# Reading a minibinder's interface with a Cytophagales mobilization protein

The starting design is a 65-residue helical minibinder that lays its first two helices against a largely helical site on a mobilization protein from Cytophagales.

Target sequence: MKDTQENKTHKITFRLKAQEAKFLDDFAGSAGISRSDTLRNLIRKIQGDASIIKTDKLLNTLSDLAAEQGRVNNNINQLARHANQYSKVSDLDPKVFVRFNTLLNRHLDFQEDMNRTFRKIYKSIS

Starting binder sequence: GSEEEKEKKFEEIFEATVRIFKKLVKSGAPPSERRKFEKNALRFFRNNGNKKFEKKFEKKFKKSR

A model of the two together, with the target as the first chain:
């Protein structure tokens, strides 16, 4: 019992949006560490008022990007199901290509922005 | 979600990308538009860690040739 008072003796559970979880998994995988270790590293490295304020703004930016990508992903799935309902490819609405390609580009742009934002956070607290 | 739901959603997206690409080819879309779509689709699957679907999409392009 007394040995469980170390920092790793407390469990915190919280919910992430799908895109937030995917970003964390992608980053943790590329860094070769677990999701939990990634979060612990971020917690341990947050320090200083100016550093905390800058990091807090970056975390808000990351959350906003994840939310926007989540909406884009829902639209991609919705449009994919719509496109797959046609029995013949010739019956596809030509506008489906434009919307689908636009959504793919938006997804990719958000992913890259989130990766860059996360790396800024990681560097700022290392 | 779950790994199964995630894969099912990517299968639906993969089917849609193949169908849309075939539509572009059949409609005579300019090569630049077809290549742009192909590049975006491949990048989408690659960035989401889906080497399986990336390779499947490349195979479909070869069959279209």
């Amino acid at each position: 019992m007394k040995d469980t008072q170390e920092n790793k003796t407390h469990k915190i559970t919280f919910r992430l949006k799908a895109q937030e979880a995917k970003f964390l998994d992608d980053f943790a995988g590329s860094a070769g560490i677990s999701r939990s270790d990634t979060l612990r590293n971020l917690i341990r490295k947050i320090q200083g008022d100016a550093s905390i304020i800058k990091t807090d703004k970056l975390l808000n930016t990351l959350s906003d990007l994840a939310a926007e990508q989540g909406r884009v992903n829902n639209n991609i799935n919705q449009l994919a199901r719509h496109a797959n309902q046609y029995s013949k490819v010739s019956d596809l609405d030509p506008k489906v290509f434009v919307r689908f390609n636009t959504l793919l580009n938006r997804h990719l742009d958000f992913q890259e922005d989130m990766n860059r934002t996360f790396r800024k956070i990681y560097k700022s607290i290392s | 979600g779950s790994e199964e739901e995630k894969e099912k959603k990517f299968e639906e997206i993969f089917e849609a990308t193949v169908r849309i690409f075939k539509k572009l080819v059949k409609s005579g879309a300019p090569p630049s538009e077809r290549r742009k779509f192909e590049k975006n689709a491949l990048r989408f699957f690659r960035n989401n860690g889906n080497k399986k679907f990336e390779k499947k999409f490349e195979k479909k392009f070869k069959k279209s040739r």

Binder helix 1 runs from target I76 and N77, past N84 and F100, to F97 and the loop around S90. Helix 2 covers the target's surface from F97 to L108. All structures and outcomes here are computed predictions, not measurements. Each candidate is made from the best design so far and compared with it, and mutations always name binder residues.

## Helix 2 and the far end of helix 1

Is the predicted effect of F37Y/R43K on affinity enhancing, neutral or detrimental?

Strongly detrimental. In the starting design, binder F37 rests against target F97, F100 and N101, and binder R43 against target L108. The candidate has no reliable bound pose. Tyrosine's hydroxyl may be hard to accommodate beside the target's aromatic rings, but this pair alone cannot show which mutation is responsible.

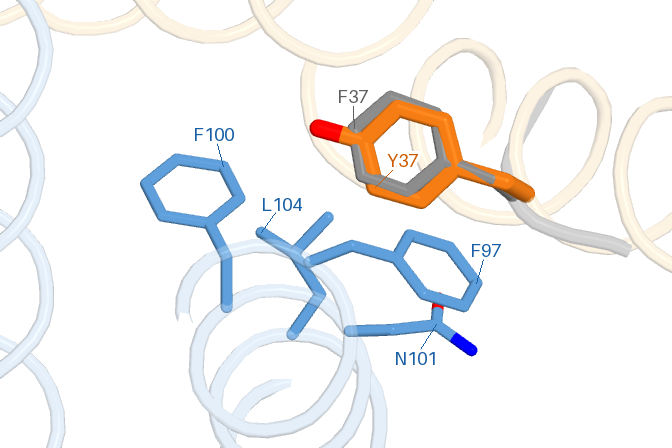
F37Y near target F97, F100, N101 and L104, laid onto the earlier design's pose, with the old side chain gray, the new one orange and target residues blue. These views use one predicted model apiece and draw its polar contacts as dashes; the text goes by what most predictions agree on, which may be fewer bonds.

What is the expected binding outcome of I13V/F44D?

Probably much weaker binding. Binder I13 in helix 1 originally touches target I76, and binder F44 in helix 2 lies against target L104 and H107. The model cannot place the candidate with confidence. Valine shortens one nonpolar contact and aspartate puts a charge beside a leucine, so both could contribute.

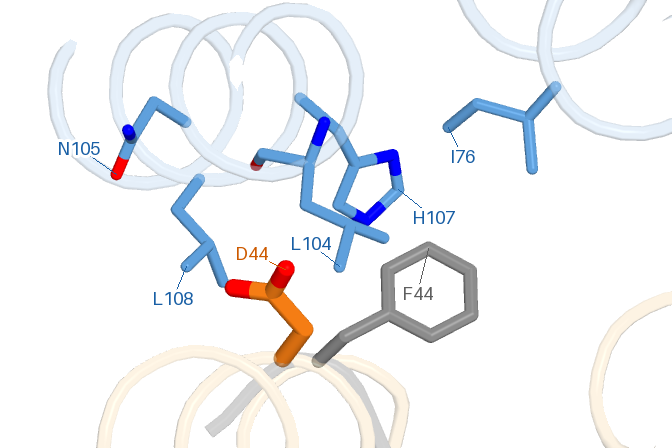
F44D, laid onto the earlier design's pose, with target I76, L104, N105, H107 and L108.

Assume L24I is introduced. Is binding predicted to drop?

Yes, sharply. Binder L24, late in helix 1, leans on target F97, and with isoleucine no dependable pose emerges. The two side chains are the same size, but isoleucine branches next to the backbone, which may suit the helix or the local fit less well.

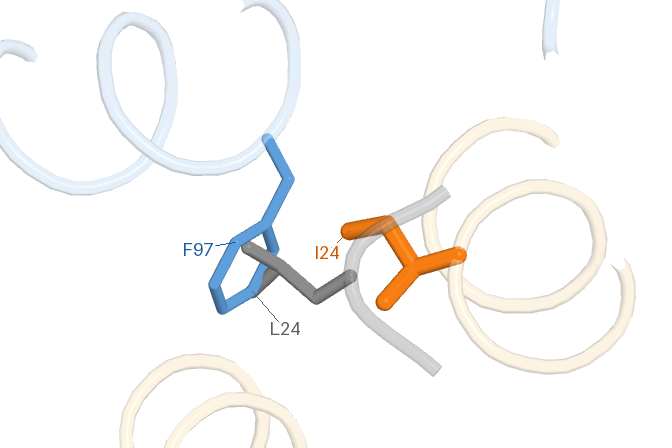
L24I beside target F97.

Suppose someone swaps in A41G/R43L. Would that be a predicted upgrade for binding?

No, a large downgrade. Binder A41 only grazes target L104, while binder R43 meets target L108. The candidate's placement is uncertain. Glycine could loosen helix 2, and leucine removes a charge from the edge of the interface, but their effects cannot be separated.

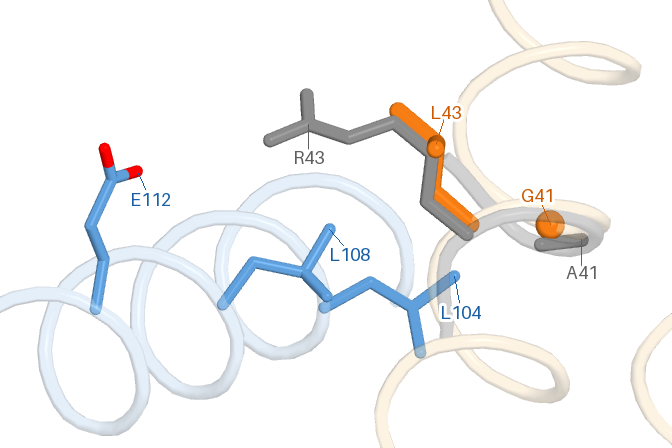
R43L and A41G, laid onto the earlier design's pose, with target L104, L108 and E112.

Does A41Y sacrifice predicted binding strength?

Yes, a great deal. Alanine's light touch on target L104 gives way to a complex with no trustworthy pose. A tyrosine ring probably needs more room than this part of helix 2 offers. A faint contact does not necessarily mean there is a cavity to fill.

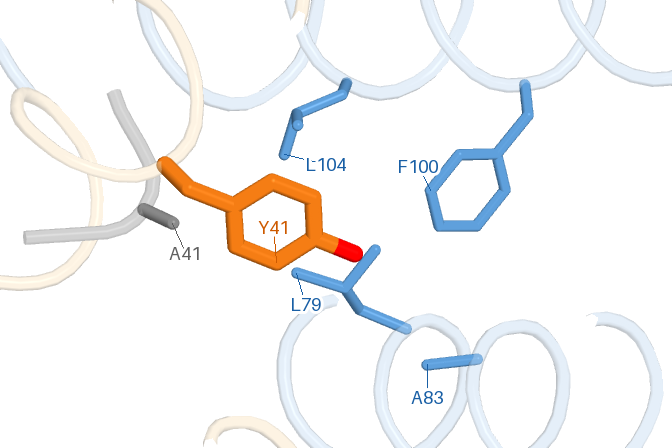
A41Y with target L79, A83, F100 and L104.

Is the L24W/F44T candidate predicted to bind worse than the best design so far?

Yes, far worse. The binder's contacts from L24 to target F97, and from F44 to target L104 and H107, are both altered, and no convincing pose results. Tryptophan may crowd the first site, while threonine may leave the second poorly covered.

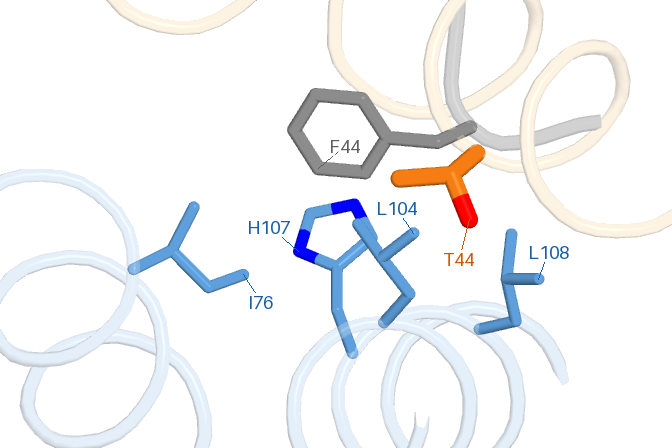
F44T, laid onto the earlier design's pose, with target I76, L104, H107 and L108.

## Contacts along the target's nonpolar face

Should K9Q/L24A be predicted to enhance affinity, leave it alone or harm it?

To harm it. Binder K9 touches target N77, whereas Q9 finds no lasting partner. Binder A24 still reaches target F97. Elsewhere, binder I13 leaves target I76, and binder E12 and A16 lose backbone hydrogen bonds with target N84. New contacts from binder R19, I20 and K23 apparently do not compensate.

The loss is smaller than with L24I, suggesting that isoleucine's shape is a greater problem at position 24 than a short side chain.

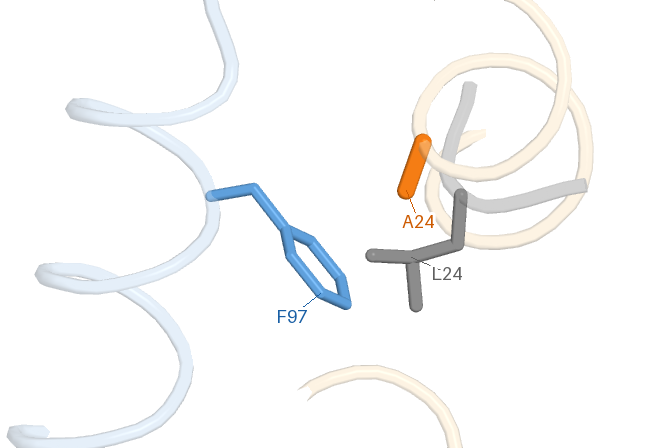
L24A beside target F97.

What is expected to happen to binding with F44M?

It probably falls steeply. Binder F44 covers target L104 and H107, and the methionine version has no well-defined pose. Methionine is also hydrophobic, so this single mutation suggests that the site needs the broad, rigid ring. Losing that ring could also account for the earlier pairs containing F44D and F44T.

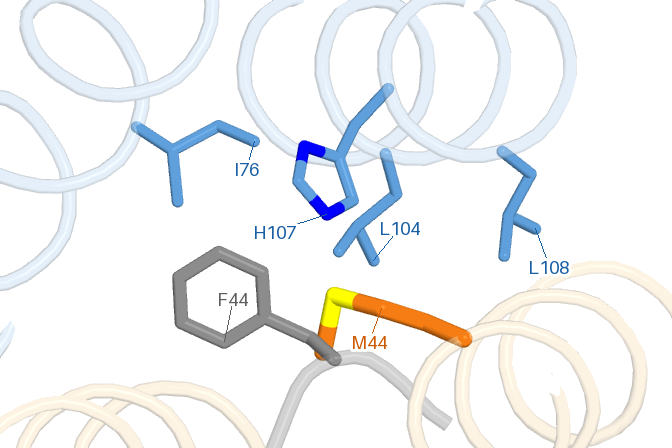
F44M with target I76, L104, H107 and L108.

If I20L/F44L is introduced, is binding predicted to drop?

Yes, by a wide margin. Binder I20 sits among target V96, F97 and F100, and binder F44 against target L104 and H107. The candidate cannot be placed reliably. Since it again removes the ring at 44, it says little about leucine at 20. The starting design remains the best design so far.

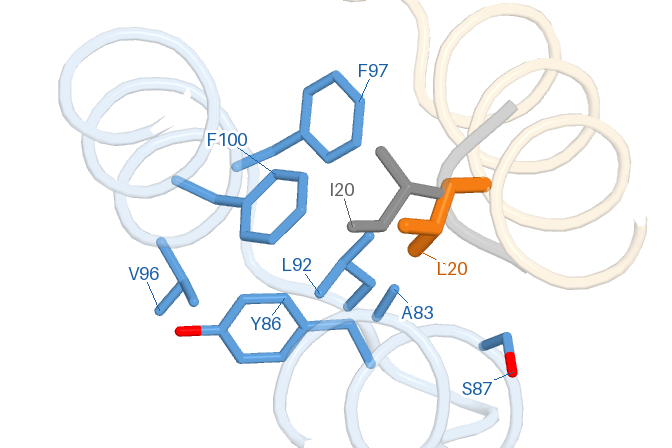
I20L with target A83, Y86, S87, L92, V96, F97 and F100.

## The rim by target L108 and the middle of helix 1

Would swapping in R43K alone be a predicted upgrade?

Yes, an upgrade. Lysine keeps arginine's positive charge and its contact with target L108. In helix 1, binder K9 and E12 gain hydrogen bonds with target N77, and binder I13 now touches it too. In helix 2, binder F37 and N40 lose interactions with target N101, and binder N48 loses its hydrogen bond to target H107.

The slimmer side chain may let the binder settle differently, though the contact at 43 does not itself explain the gain. The result also points to F37Y as the likely problem in F37Y/R43K. R43K is carried forward.

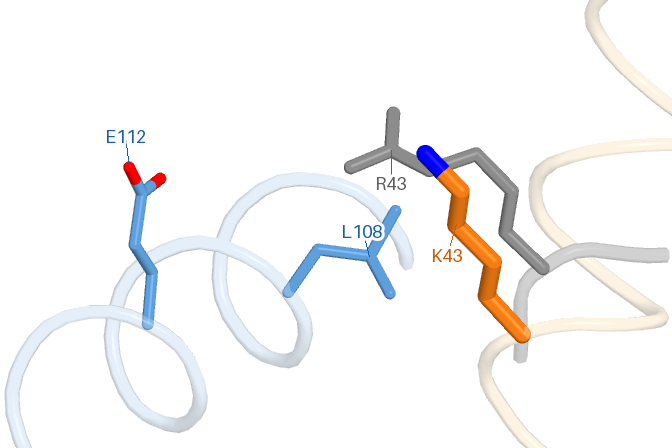
R43K with target L108 and E112.

Does A16L/K23Q give up any predicted binding strength?

No, predicted strength improves. Binder A16 touches target A80 and F100 and makes a backbone hydrogen bond with target N84. Leucine keeps the nonpolar contacts and extends to target L79, A83, L92 and V96. At binder position 23, glutamine trades lysine's contacts with target V89, S90 and L92 for one with target D91. Binder E12 and R19 gain hydrogen bonds to target N84, although E12 loses its hydrogen bond to target N77 and its salt bridge with target R81.

Filling a hydrophobic pocket with leucine is a plausible explanation, but neither mutation is tested alone. Both join R43K in the best design so far.

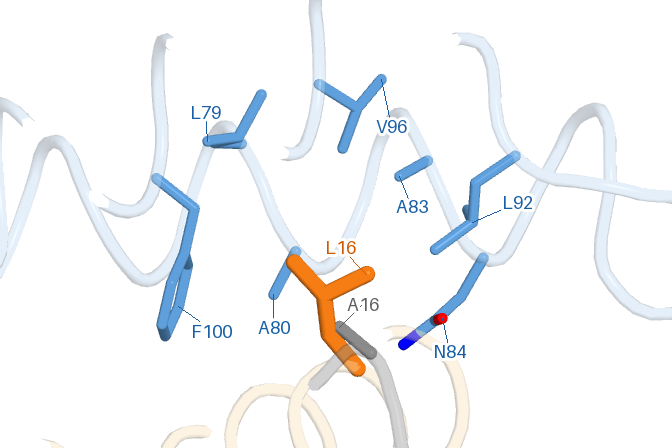
A16L with target L79, A80, A83, N84, L92, V96 and F100.

## Helix 1 and outlying positions

Is R19A/A29V predicted to bind worse than the best design so far?

Yes, much worse. Binder R19 hydrogen-bonds to the backbone of target A83, S87 and S90, and also to target N84. Alanine merely brushes target L92. Binder position 29, in a loop, has no persistent target contact as either residue. The pose shifts, and binder E12, L16 and Q23 lose interactions with target N84, L92 and D91, respectively. Removing arginine's polar network is the likelier cause.

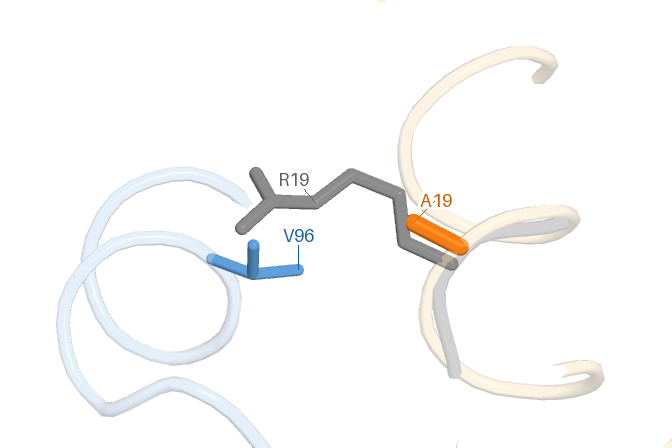
R19A near target V96, with the old binder laid onto the new pose.

Is S2E/I20A predicted to be enhancing, neutral or detrimental for affinity?

About neutral. Binder position 2 stays clear of the target. Binder I20 now touches target L92, F97 and F100, and alanine keeps both aromatic neighbors. Binder I13 and L16 lose touch with target F100 and V96, respectively, while binder K26 gains a contact with target D91 and binder N40 a hydrogen bond to target N105. These exchanges may balance, and bulk at 20 seems dispensable with L16 nearby. The pair is not kept.

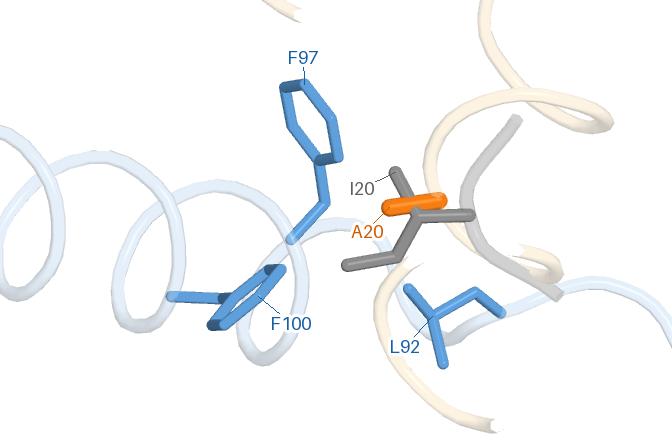
I20A with target L92, F97 and F100.

What binding outcome is expected from F61Y?

Probably little change. Binder position 61 lies in helix 3 and makes no sustained target contact as either phenylalanine or tyrosine. The added hydroxyl presumably has nothing at the interface to help or disturb, and the mutation is not carried forward.

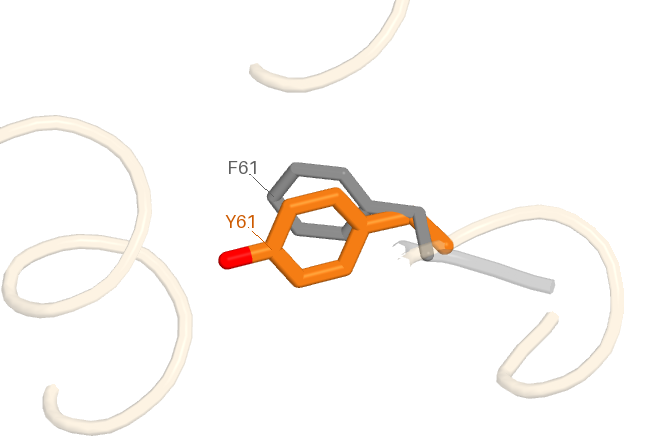
F61Y, with no target residue close enough to be drawn.

Assume I13S is introduced. Is binding predicted to fall?

Yes, it is predicted to fall. Binder I13 fits against target I76, N77 and F100, whereas serine only skims target I76, N77 and A80. Binder E12 gains a contact with target A80, but binder K9 loses its backbone hydrogen bond with target N77. A small polar side chain probably leaves this mostly nonpolar patch underfilled.

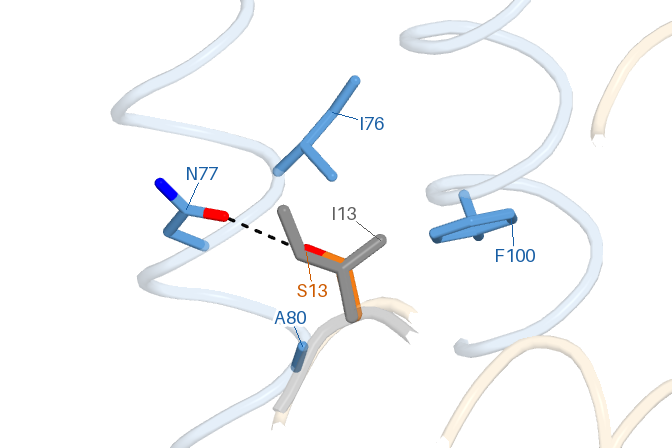
I13S with target I76, N77, A80 and F100.

Suppose R19A/S27D is swapped in. Is that a predicted upgrade?

No, a major downgrade. Alanine again reduces binder R19's hydrogen-bond network to a faint contact with target L92. Binder S27 has no regular partner, and aspartate there brings a negative charge close to the negative target D91. Binder E12 and E15 lose interactions with target N84, and binder L16 leaves target L92. Repulsion may add to the damage, but two large losses sharing R19A implicate the arginine.

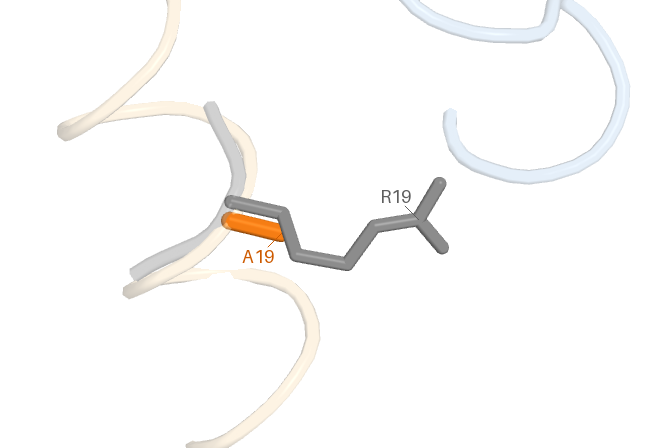
R19A, with the old binder laid onto the new pose and no target residue close enough to be drawn.

## The whole interface

The best design overall carries A16L/K23Q/R43K. It is predicted to bind far better than the starting design, and its interface is modelled with confidence.

Final binder sequence: GSEEEKEKKFEEIFELTVRIFKQLVKSGAPPSERRKFEKNALKFFRNNGNKKFEKKFEKKFKKSR

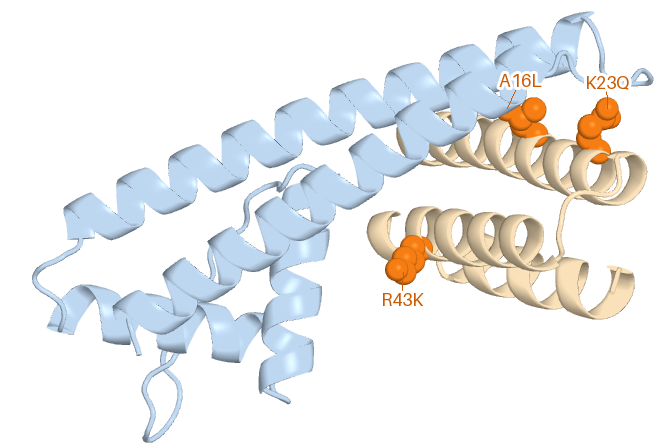
The final complex, with the target pale blue, the binder pale orange and side chains that differ from the start shown as orange spheres.

The predictions favor a closely fitted hydrophobic core. On binder helix 1, that means isoleucine at 13 against target I76 and F100, and leucine at 24 against target F97. Leucine at 16 fills the pocket around target L79, A83 and V96, though its benefit is seen only together with Q23. On helix 2, the predictions favor phenylalanine at 44 over target L104 and H107, probably phenylalanine at 37 against target F97 and F100, and a small alanine at 41.

Around that core, they favor arginine at binder position 19 to hydrogen-bond with target N84 and the neighboring backbone, and lysine over arginine at 43 beside target L108. Binder positions 2, 20 and 61 appear to tolerate the particular changes described for them.

The predictions argue against removing the binder's ring at 44, adding bulk at 41, or placing isoleucine at 24 or serine at 13. On evidence from paired mutations, they also disfavor shortening binder R19, adding a hydroxyl to binder F37 and, more tentatively, putting a negative charge near target D91.